# Substitutions in a minibinder against RsmD

The target was 16S rRNA (guanine(966)-N(2))-methyltransferase RsmD from unclassified Betaproteobacteria.

Target sequence: MVRIIAGRWKRKQLIVLDKKNLRPTPSKIRETLFNWLTLRLDLSSALVLDLFCGSGALGIEAASRGAKQVNFIDSDQKVVDQLNYFIEGLGNPKNIKTYCKEAIEWLKLNQNAKFDLVFLDPPFESSLITETLPILYNQVNYNGYIYVEYDKEMNSLFDSIGFEVVRVGKSGAVRYCLITKK

Starting minibinder: MSEATKKRIRNLEEGLAIYLAIFAEKLEERAERRAAGKSSSPEDKRKNRILQLRIDLRAAFIPILHARIRKAKQ

In silico complex, binder last:
């Protein structure tokens, strides 16, 4: 179970499916992330993408705090169905959209879409960070941010694509950071 | 050459190495799937489509990294 920290859905609980490599971002890390964003991003005008959404903890937190629009992407139909069930319980807010599709495929189909904030938390054993970041470079607005969860040093990769690290944190084996276009 | 420029070049070369290694892995994965005859079911077709997109993305980005390295060394 994951609790929404702030905003119009404060204290509502998301159900987390018991699936391989599906791990919701802990509330402490989510709180840290949104504190980082407070001085950097006006959520009320922000277009948000939760690209490997899982339980939806990051995207729902953004929506609860007033994000203009949040798109949720996950390739697992059971994950999307569970999230849709939760969203239905919120009254099907118009600023939330969900898609059951592979992230790379969704990005190609939506290549004209632009975002102010992207949550990038794919399975750690995948190469999906390397595959999606070059695409996202073209789809994140200037002065927008990508939040990345990862398990190994990636600073040279971020720099090679054209991103710089703005904030970084670590909790056990999990690394997380906020990156922006140089 | 400044230290910042030297670091930039190192980062670009490390990025390129990562992309080349993963590109080789995906080409091997495609070859393995072809040899195993994984081509006809709807699930196989979906996996092959996604794998091809992943290959194509790397094929497109590798030359960009090469160009960035050349420019940084000017």

None of these binders was made or assayed; all structures and binding effects are computed predictions.

## Phe61 to Tyr

Phe61, in the binder's second helix, packed against target Pro134 and Ile161. With Tyr there, the candidate came out level with the starting design in the prediction. The ring kept both partners, suggesting that the added hydroxyl offered little, although hydrogen bonds from binder Arg54 to target Ser127 and from binder Arg68 to target Ile161 disappeared. The starting design remained the running best.

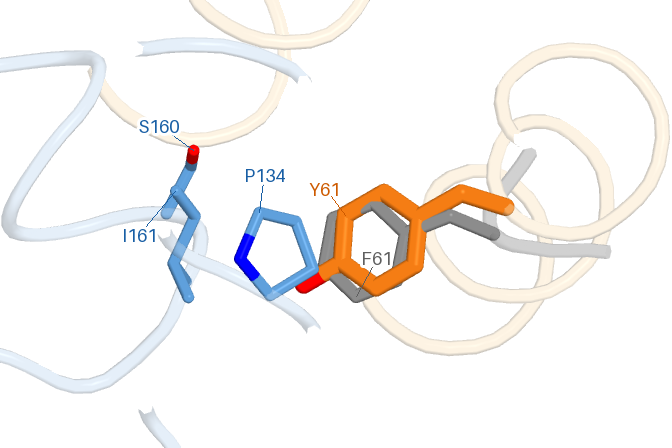
Phe61 to Tyr beside target Pro134, Ser160 and Ile161, with the old side chain gray, the new one orange and target residues blue. The close-ups each come from a single predicted structure, whose polar contacts are dashed; some don't hold up in repeat predictions, and the text doesn't count them.

## Leu65 to His

Leu65, further along the second helix, rested on target Ser160. The His candidate underperformed in silico and was dropped. His still met Ser160, but contacts with target Glu102, Ile104 and Ser127 were lost elsewhere, perhaps because the polar ring seated the helix less well.

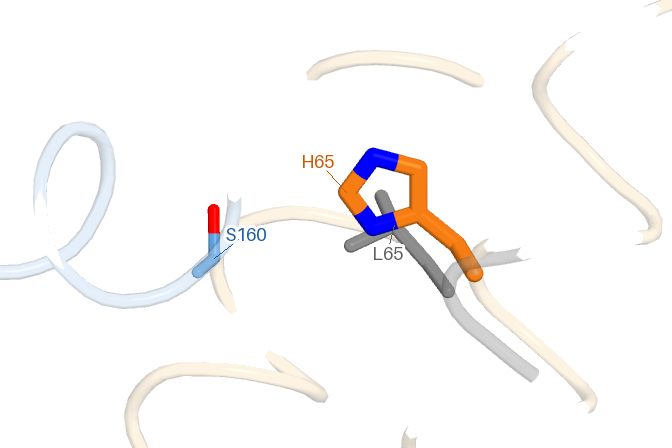
Leu65 to His beside target Ser160.

## Ile18 to Val and Ile22 to Leu

In the binder's first helix, Ile18 grazed target Thr130, while Ile22 packed on Ser127 and Thr130. The double substitution was predicted to bind more tightly and became the running best. Leu22 kept the same partners, Val18 lightly touched Thr130 and Leu157, and binder Arg58 lost its hydrogen bond to Thr130. These contacts did not explain the gain, and neither substitution could be credited alone.

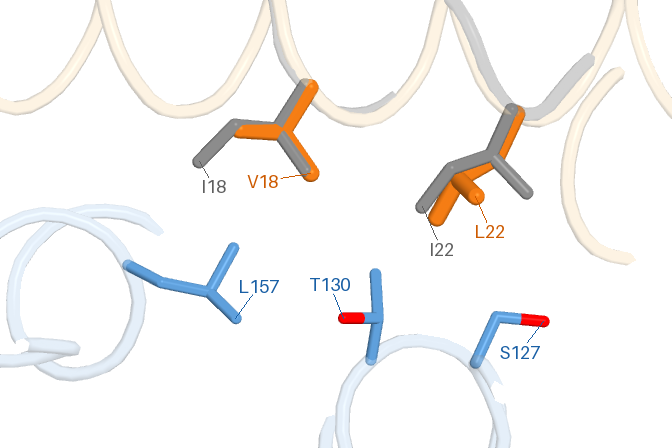
Ile18 to Val and Ile22 to Leu near target Ser127, Thr130 and Leu157.

## Arg8 to Tyr

In the running best, Arg8 of the first helix lay close to the like charge of target Lys182. Substituting Tyr left the candidate behind in the prediction, and Arg was kept. Tyr packed on target Asp159. Any relief from repulsion may have been outweighed by removing a positive charge near that acidic residue, with which Arg8 had formed a salt bridge in the starting design.

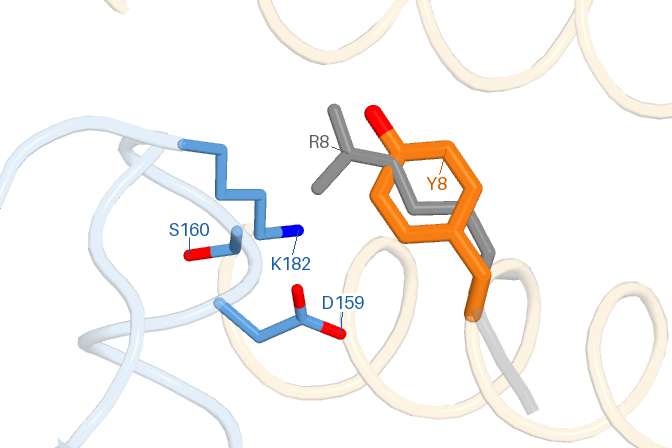
Arg8 to Tyr among target Asp159, Ser160 and Lys182.

## Asn11 to Gln and Arg46 to Tyr

Asn11, in the first helix, packed on target Ser156 and Asp159 and hydrogen-bonded to the latter; Arg46, in the second, formed a salt bridge with target Glu102. The candidate was predicted to bind far more weakly and was discarded. Gln11 kept the packing without the hydrogen bond, while Tyr46 traded the salt bridge for a hydrogen bond to target Glu105. Either loss could have contributed.

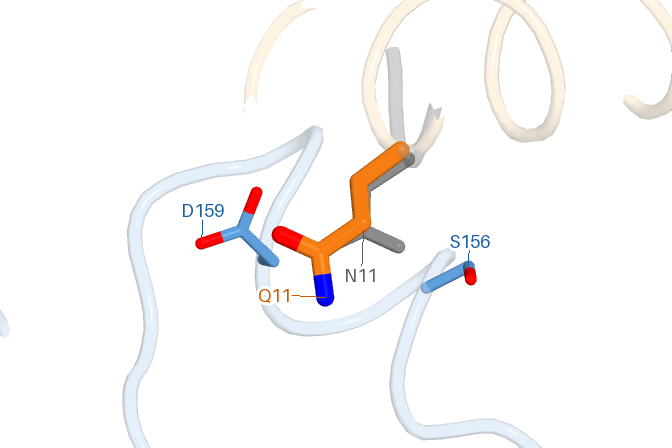
Asn11 to Gln beside target Ser156 and Asp159.

## Arg8 to Met and Gly15 to Asp

Arg8 sat near target Lys182, and Gly15, two turns along the same helix, only brushed target Leu157 and Ser160. This pair underperformed heavily in silico and was rejected. The binder could not be placed reliably, so its contacts were unknown. Asp may have crowded a close approach that Gly allowed, but the loss of Arg8 could also have mattered.

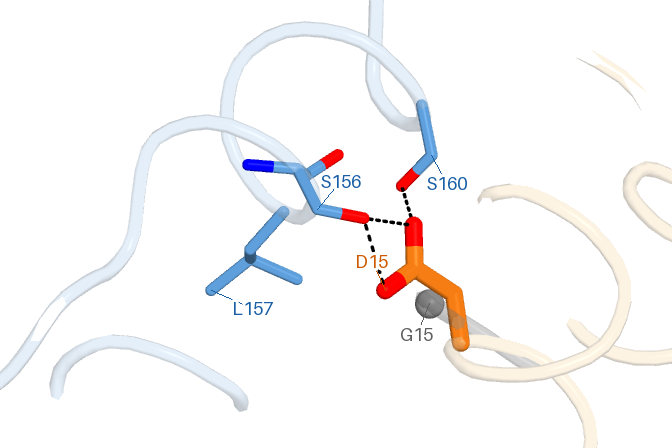
Gly15 to Asp near target Ser156, Leu157 and Ser160.

## Leu53 to Glu and Arg54 to Lys

In the second helix, Leu53 packed on target Glu105 and Lys108. Arg54 lay against target Ile104 and Glu131, making a salt bridge with Glu131 and a hydrogen bond to Ser127. The candidate came out far behind in the prediction and was set aside. Again, no dependable binding arrangement emerged. Glu53 might have been repelled by Glu105, and Lys might have failed to reproduce the branched hydrogen bonding of Arg.

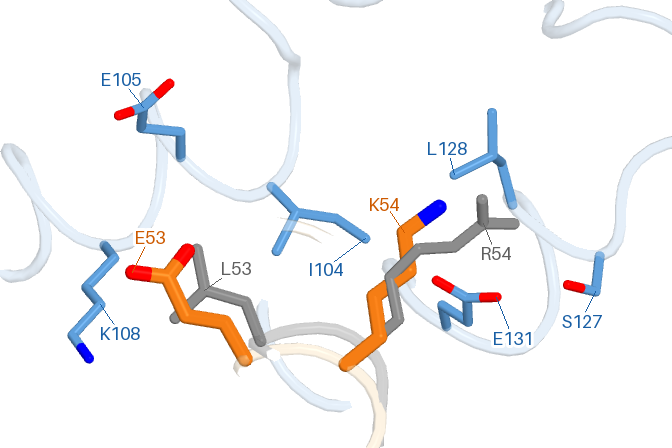
Leu53 to Glu and Arg54 to Lys, laid onto the earlier design's pose, near target Ile104, Glu105, Lys108, Ser127, Leu128 and Glu131.

## Arg49 to Asn and Leu65 to Ala

Arg49 formed a salt bridge with target Glu105, and Leu65 contacted target Ser160 from the far end of the second helix. Predicted binding was much weaker, so both original residues stayed. Neither replacement touched the target consistently, and binder Glu14 and Ile50 also lost packing. The shorter side chains probably could not reach their partners, though their separate costs were unresolved.

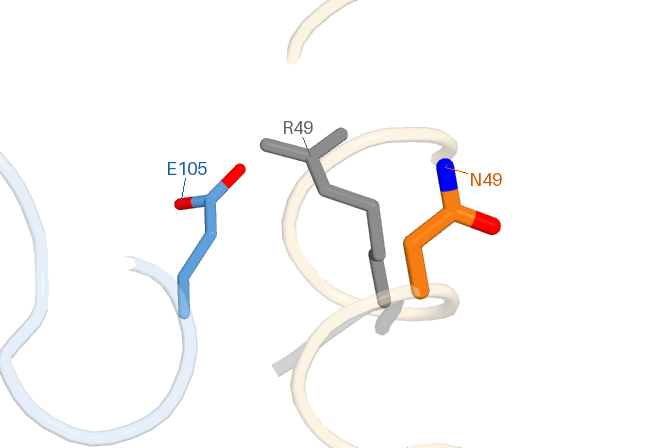
Arg49 to Asn beside target Glu105.

## Asn11 to Tyr

Asn11 lay against target Ser156 and Asp159, hydrogen-bonding to Asp159. With Tyr in its place, the candidate underperformed by a wide margin in silico and was dropped. Like Gln, Tyr retained the packing but not the hydrogen bond, suggesting that the site required a short, precisely placed donor.

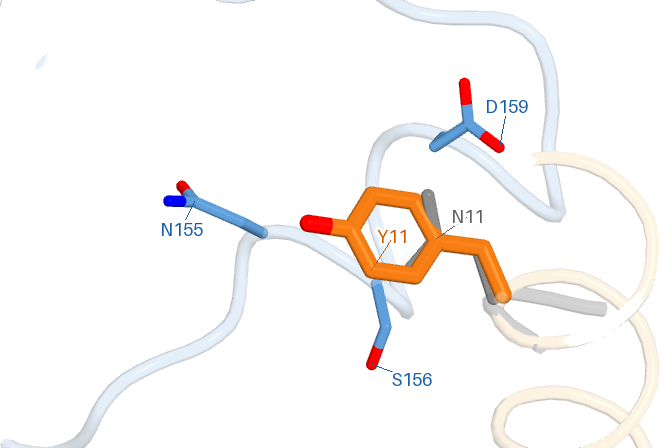
Asn11 to Tyr near target Asn155, Ser156 and Asp159.

## Leu22 to Ile and Leu57 to Thr

Leu22 packed on target Ser127 and Thr130, and Leu57, midway along the second helix, on target Ile104 and Ile135. The prediction put this candidate behind, and it was not retained. The restored Ile22 kept its partners, whereas Thr57 reached only Ile135. A smaller, polar residue plausibly covered this hydrophobic patch poorly, although the reversion at 22 may have shared the cost.

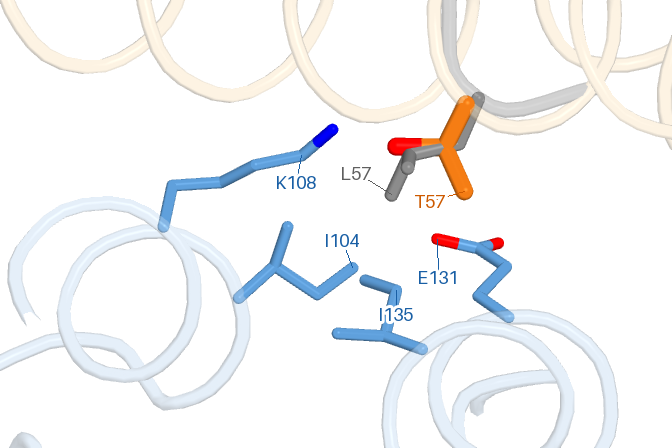
Leu57 to Thr among target Ile104, Lys108, Glu131 and Ile135.

## Arg8 to Asn

The binder's Arg8, close to target Lys182, was replaced with a short, neutral amide. Binding was predicted to weaken, and Arg stayed. Asn made only glancing contact with target Asp159. As with Tyr and Met, the missing positive charge near Asp159 was a possible cause.

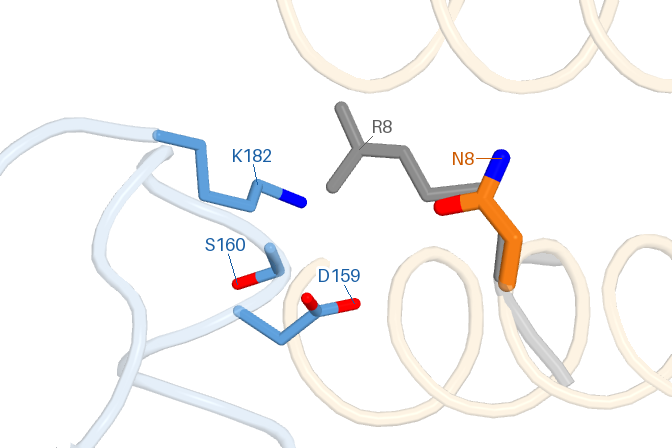
Arg8 to Asn among target Asp159, Ser160 and Lys182.

## Leu57 to Tyr

Leu57 packed on the hydrophobic pair of target Ile104 and Ile135. The Tyr candidate strongly outperformed the running best in silico and replaced it. Tyr kept both partners, and its broader ring probably covered them more fully. The first helix also changed its contacts: Val18 packed on target Leu157, Tyr19 reached Ile161, and Leu22 moved from Ser127 and Thr130 to Glu131, while Glu14 stopped packing on Ser156.

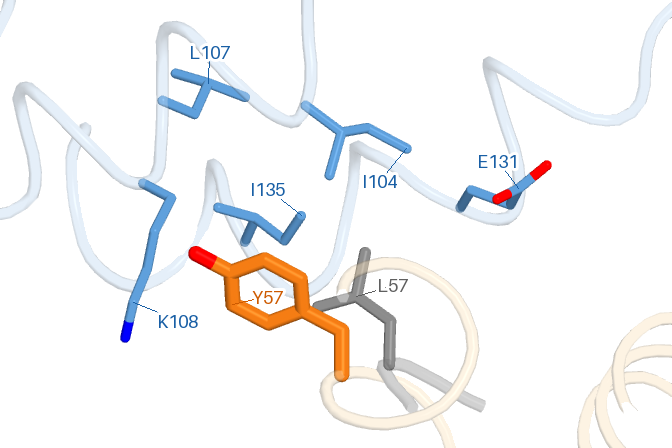
Leu57 to Tyr among target Ile104, Leu107, Lys108, Glu131 and Ile135.

## Val18 to Ala and Arg68 to Lys

Val18 now rested on target Leu157, and Arg68, late in the second helix, hydrogen-bonded to the backbone of target Ser160 and Ile161. The candidate fell far behind in the prediction and was discarded. Lys68 preserved those bonds, but Ala18 had no stable contact and binder Tyr19 lost Ile161. Reduced hydrophobic packing was a plausible cause, though Lys68 could not be ruled out.

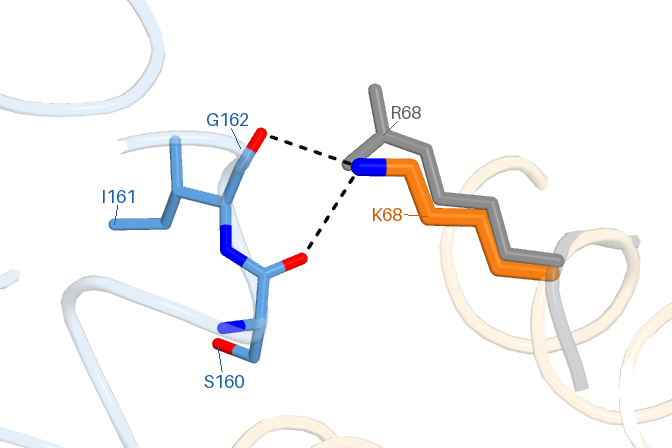
Arg68 to Lys beside target Ser160, Ile161 and Gly162.

## Lys26 to His

Lys26, in the first helix, formed a salt bridge with target Glu131. Predicted binding was essentially unchanged with His, and Lys was retained. His packed on Glu131 instead, while binder Arg46 paired with target Glu102 and Tyr57 reached target Lys108. These gains may have offset the lost salt bridge, or it may have contributed little.

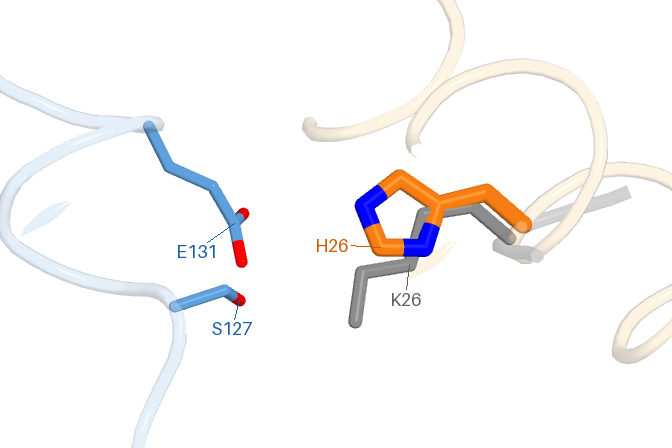
Lys26 to His near target Ser127 and Glu131.

## Asn11 to Gln

Asn11 still packed on target Ser156 and Asp159 and hydrogen-bonded to Asp159. Gln, this time introduced alone, was predicted to bind far more weakly and was rejected. The packing again survived without the hydrogen bond, and binder Val18 and Leu53 lost contact with target Leu157 and Glu105, respectively. The extra methylene probably misplaced the amide.

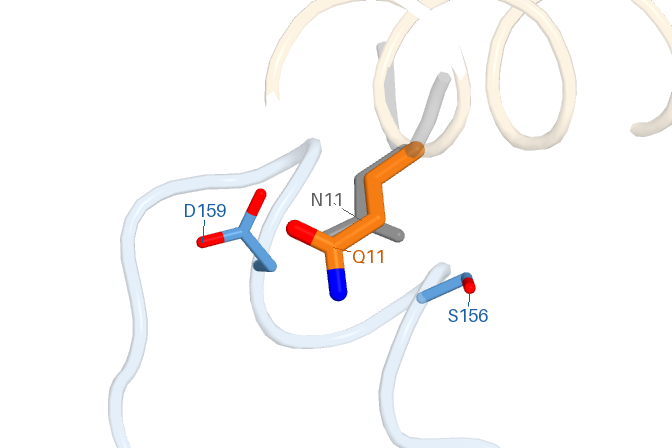
Asn11 to Gln beside target Ser156 and Asp159.

## The final design and what the predictions favored

The best design carried Ile18 to Val, Ile22 to Leu and Leu57 to Tyr. It came out far ahead of the starting design in the prediction, with a confidently modelled interface.

Final sequence: MSEATKKRIRNLEEGLAVYLALFAEKLEERAERRAAGKSSSPEDKRKNRILQLRIDYRAAFIPILHARIRKAKQ

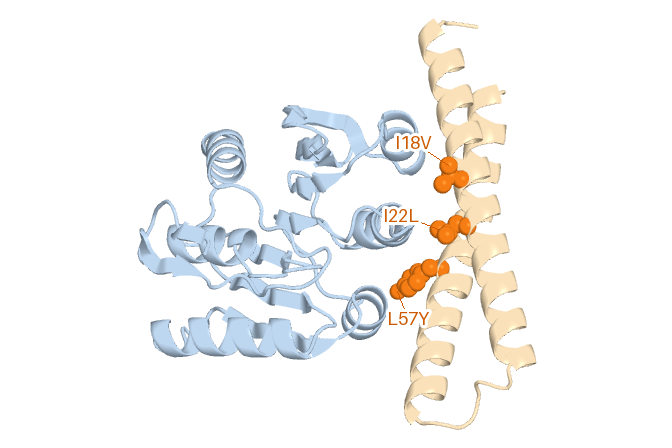
The final complex, with the target pale blue, the binder pale orange and side chains that differ from the start as orange spheres.

The predictions favored a well-covered hydrophobic center: a large aromatic at binder position 57 over target Ile104 and Ile135, Phe or Tyr at 61 over Pro134 and Ile161, and Val18 with Leu22 in the first helix. Tyr19, never varied, spanned target Thr130, Pro134, Leu157 and Ile161.

Around this center, they favored Asn11 for its hydrogen bond to target Asp159, Arg8 near the same residue despite nearby Lys182, and Leu over His at 65. Binder Arg49, Arg54 and Arg58 paired with target Glu105 or Glu131, and Arg68 bonded to the target backbone, although none was varied alone. Position 26 accepted Lys or His.

The clearest substitutions to avoid were longer or bulkier residues at 11 and neutral ones at 8. Paired substitutions also argued, less conclusively, against acidic residues at 15 or 53 and against shortening the side chains at 18, 49, 57 or 65.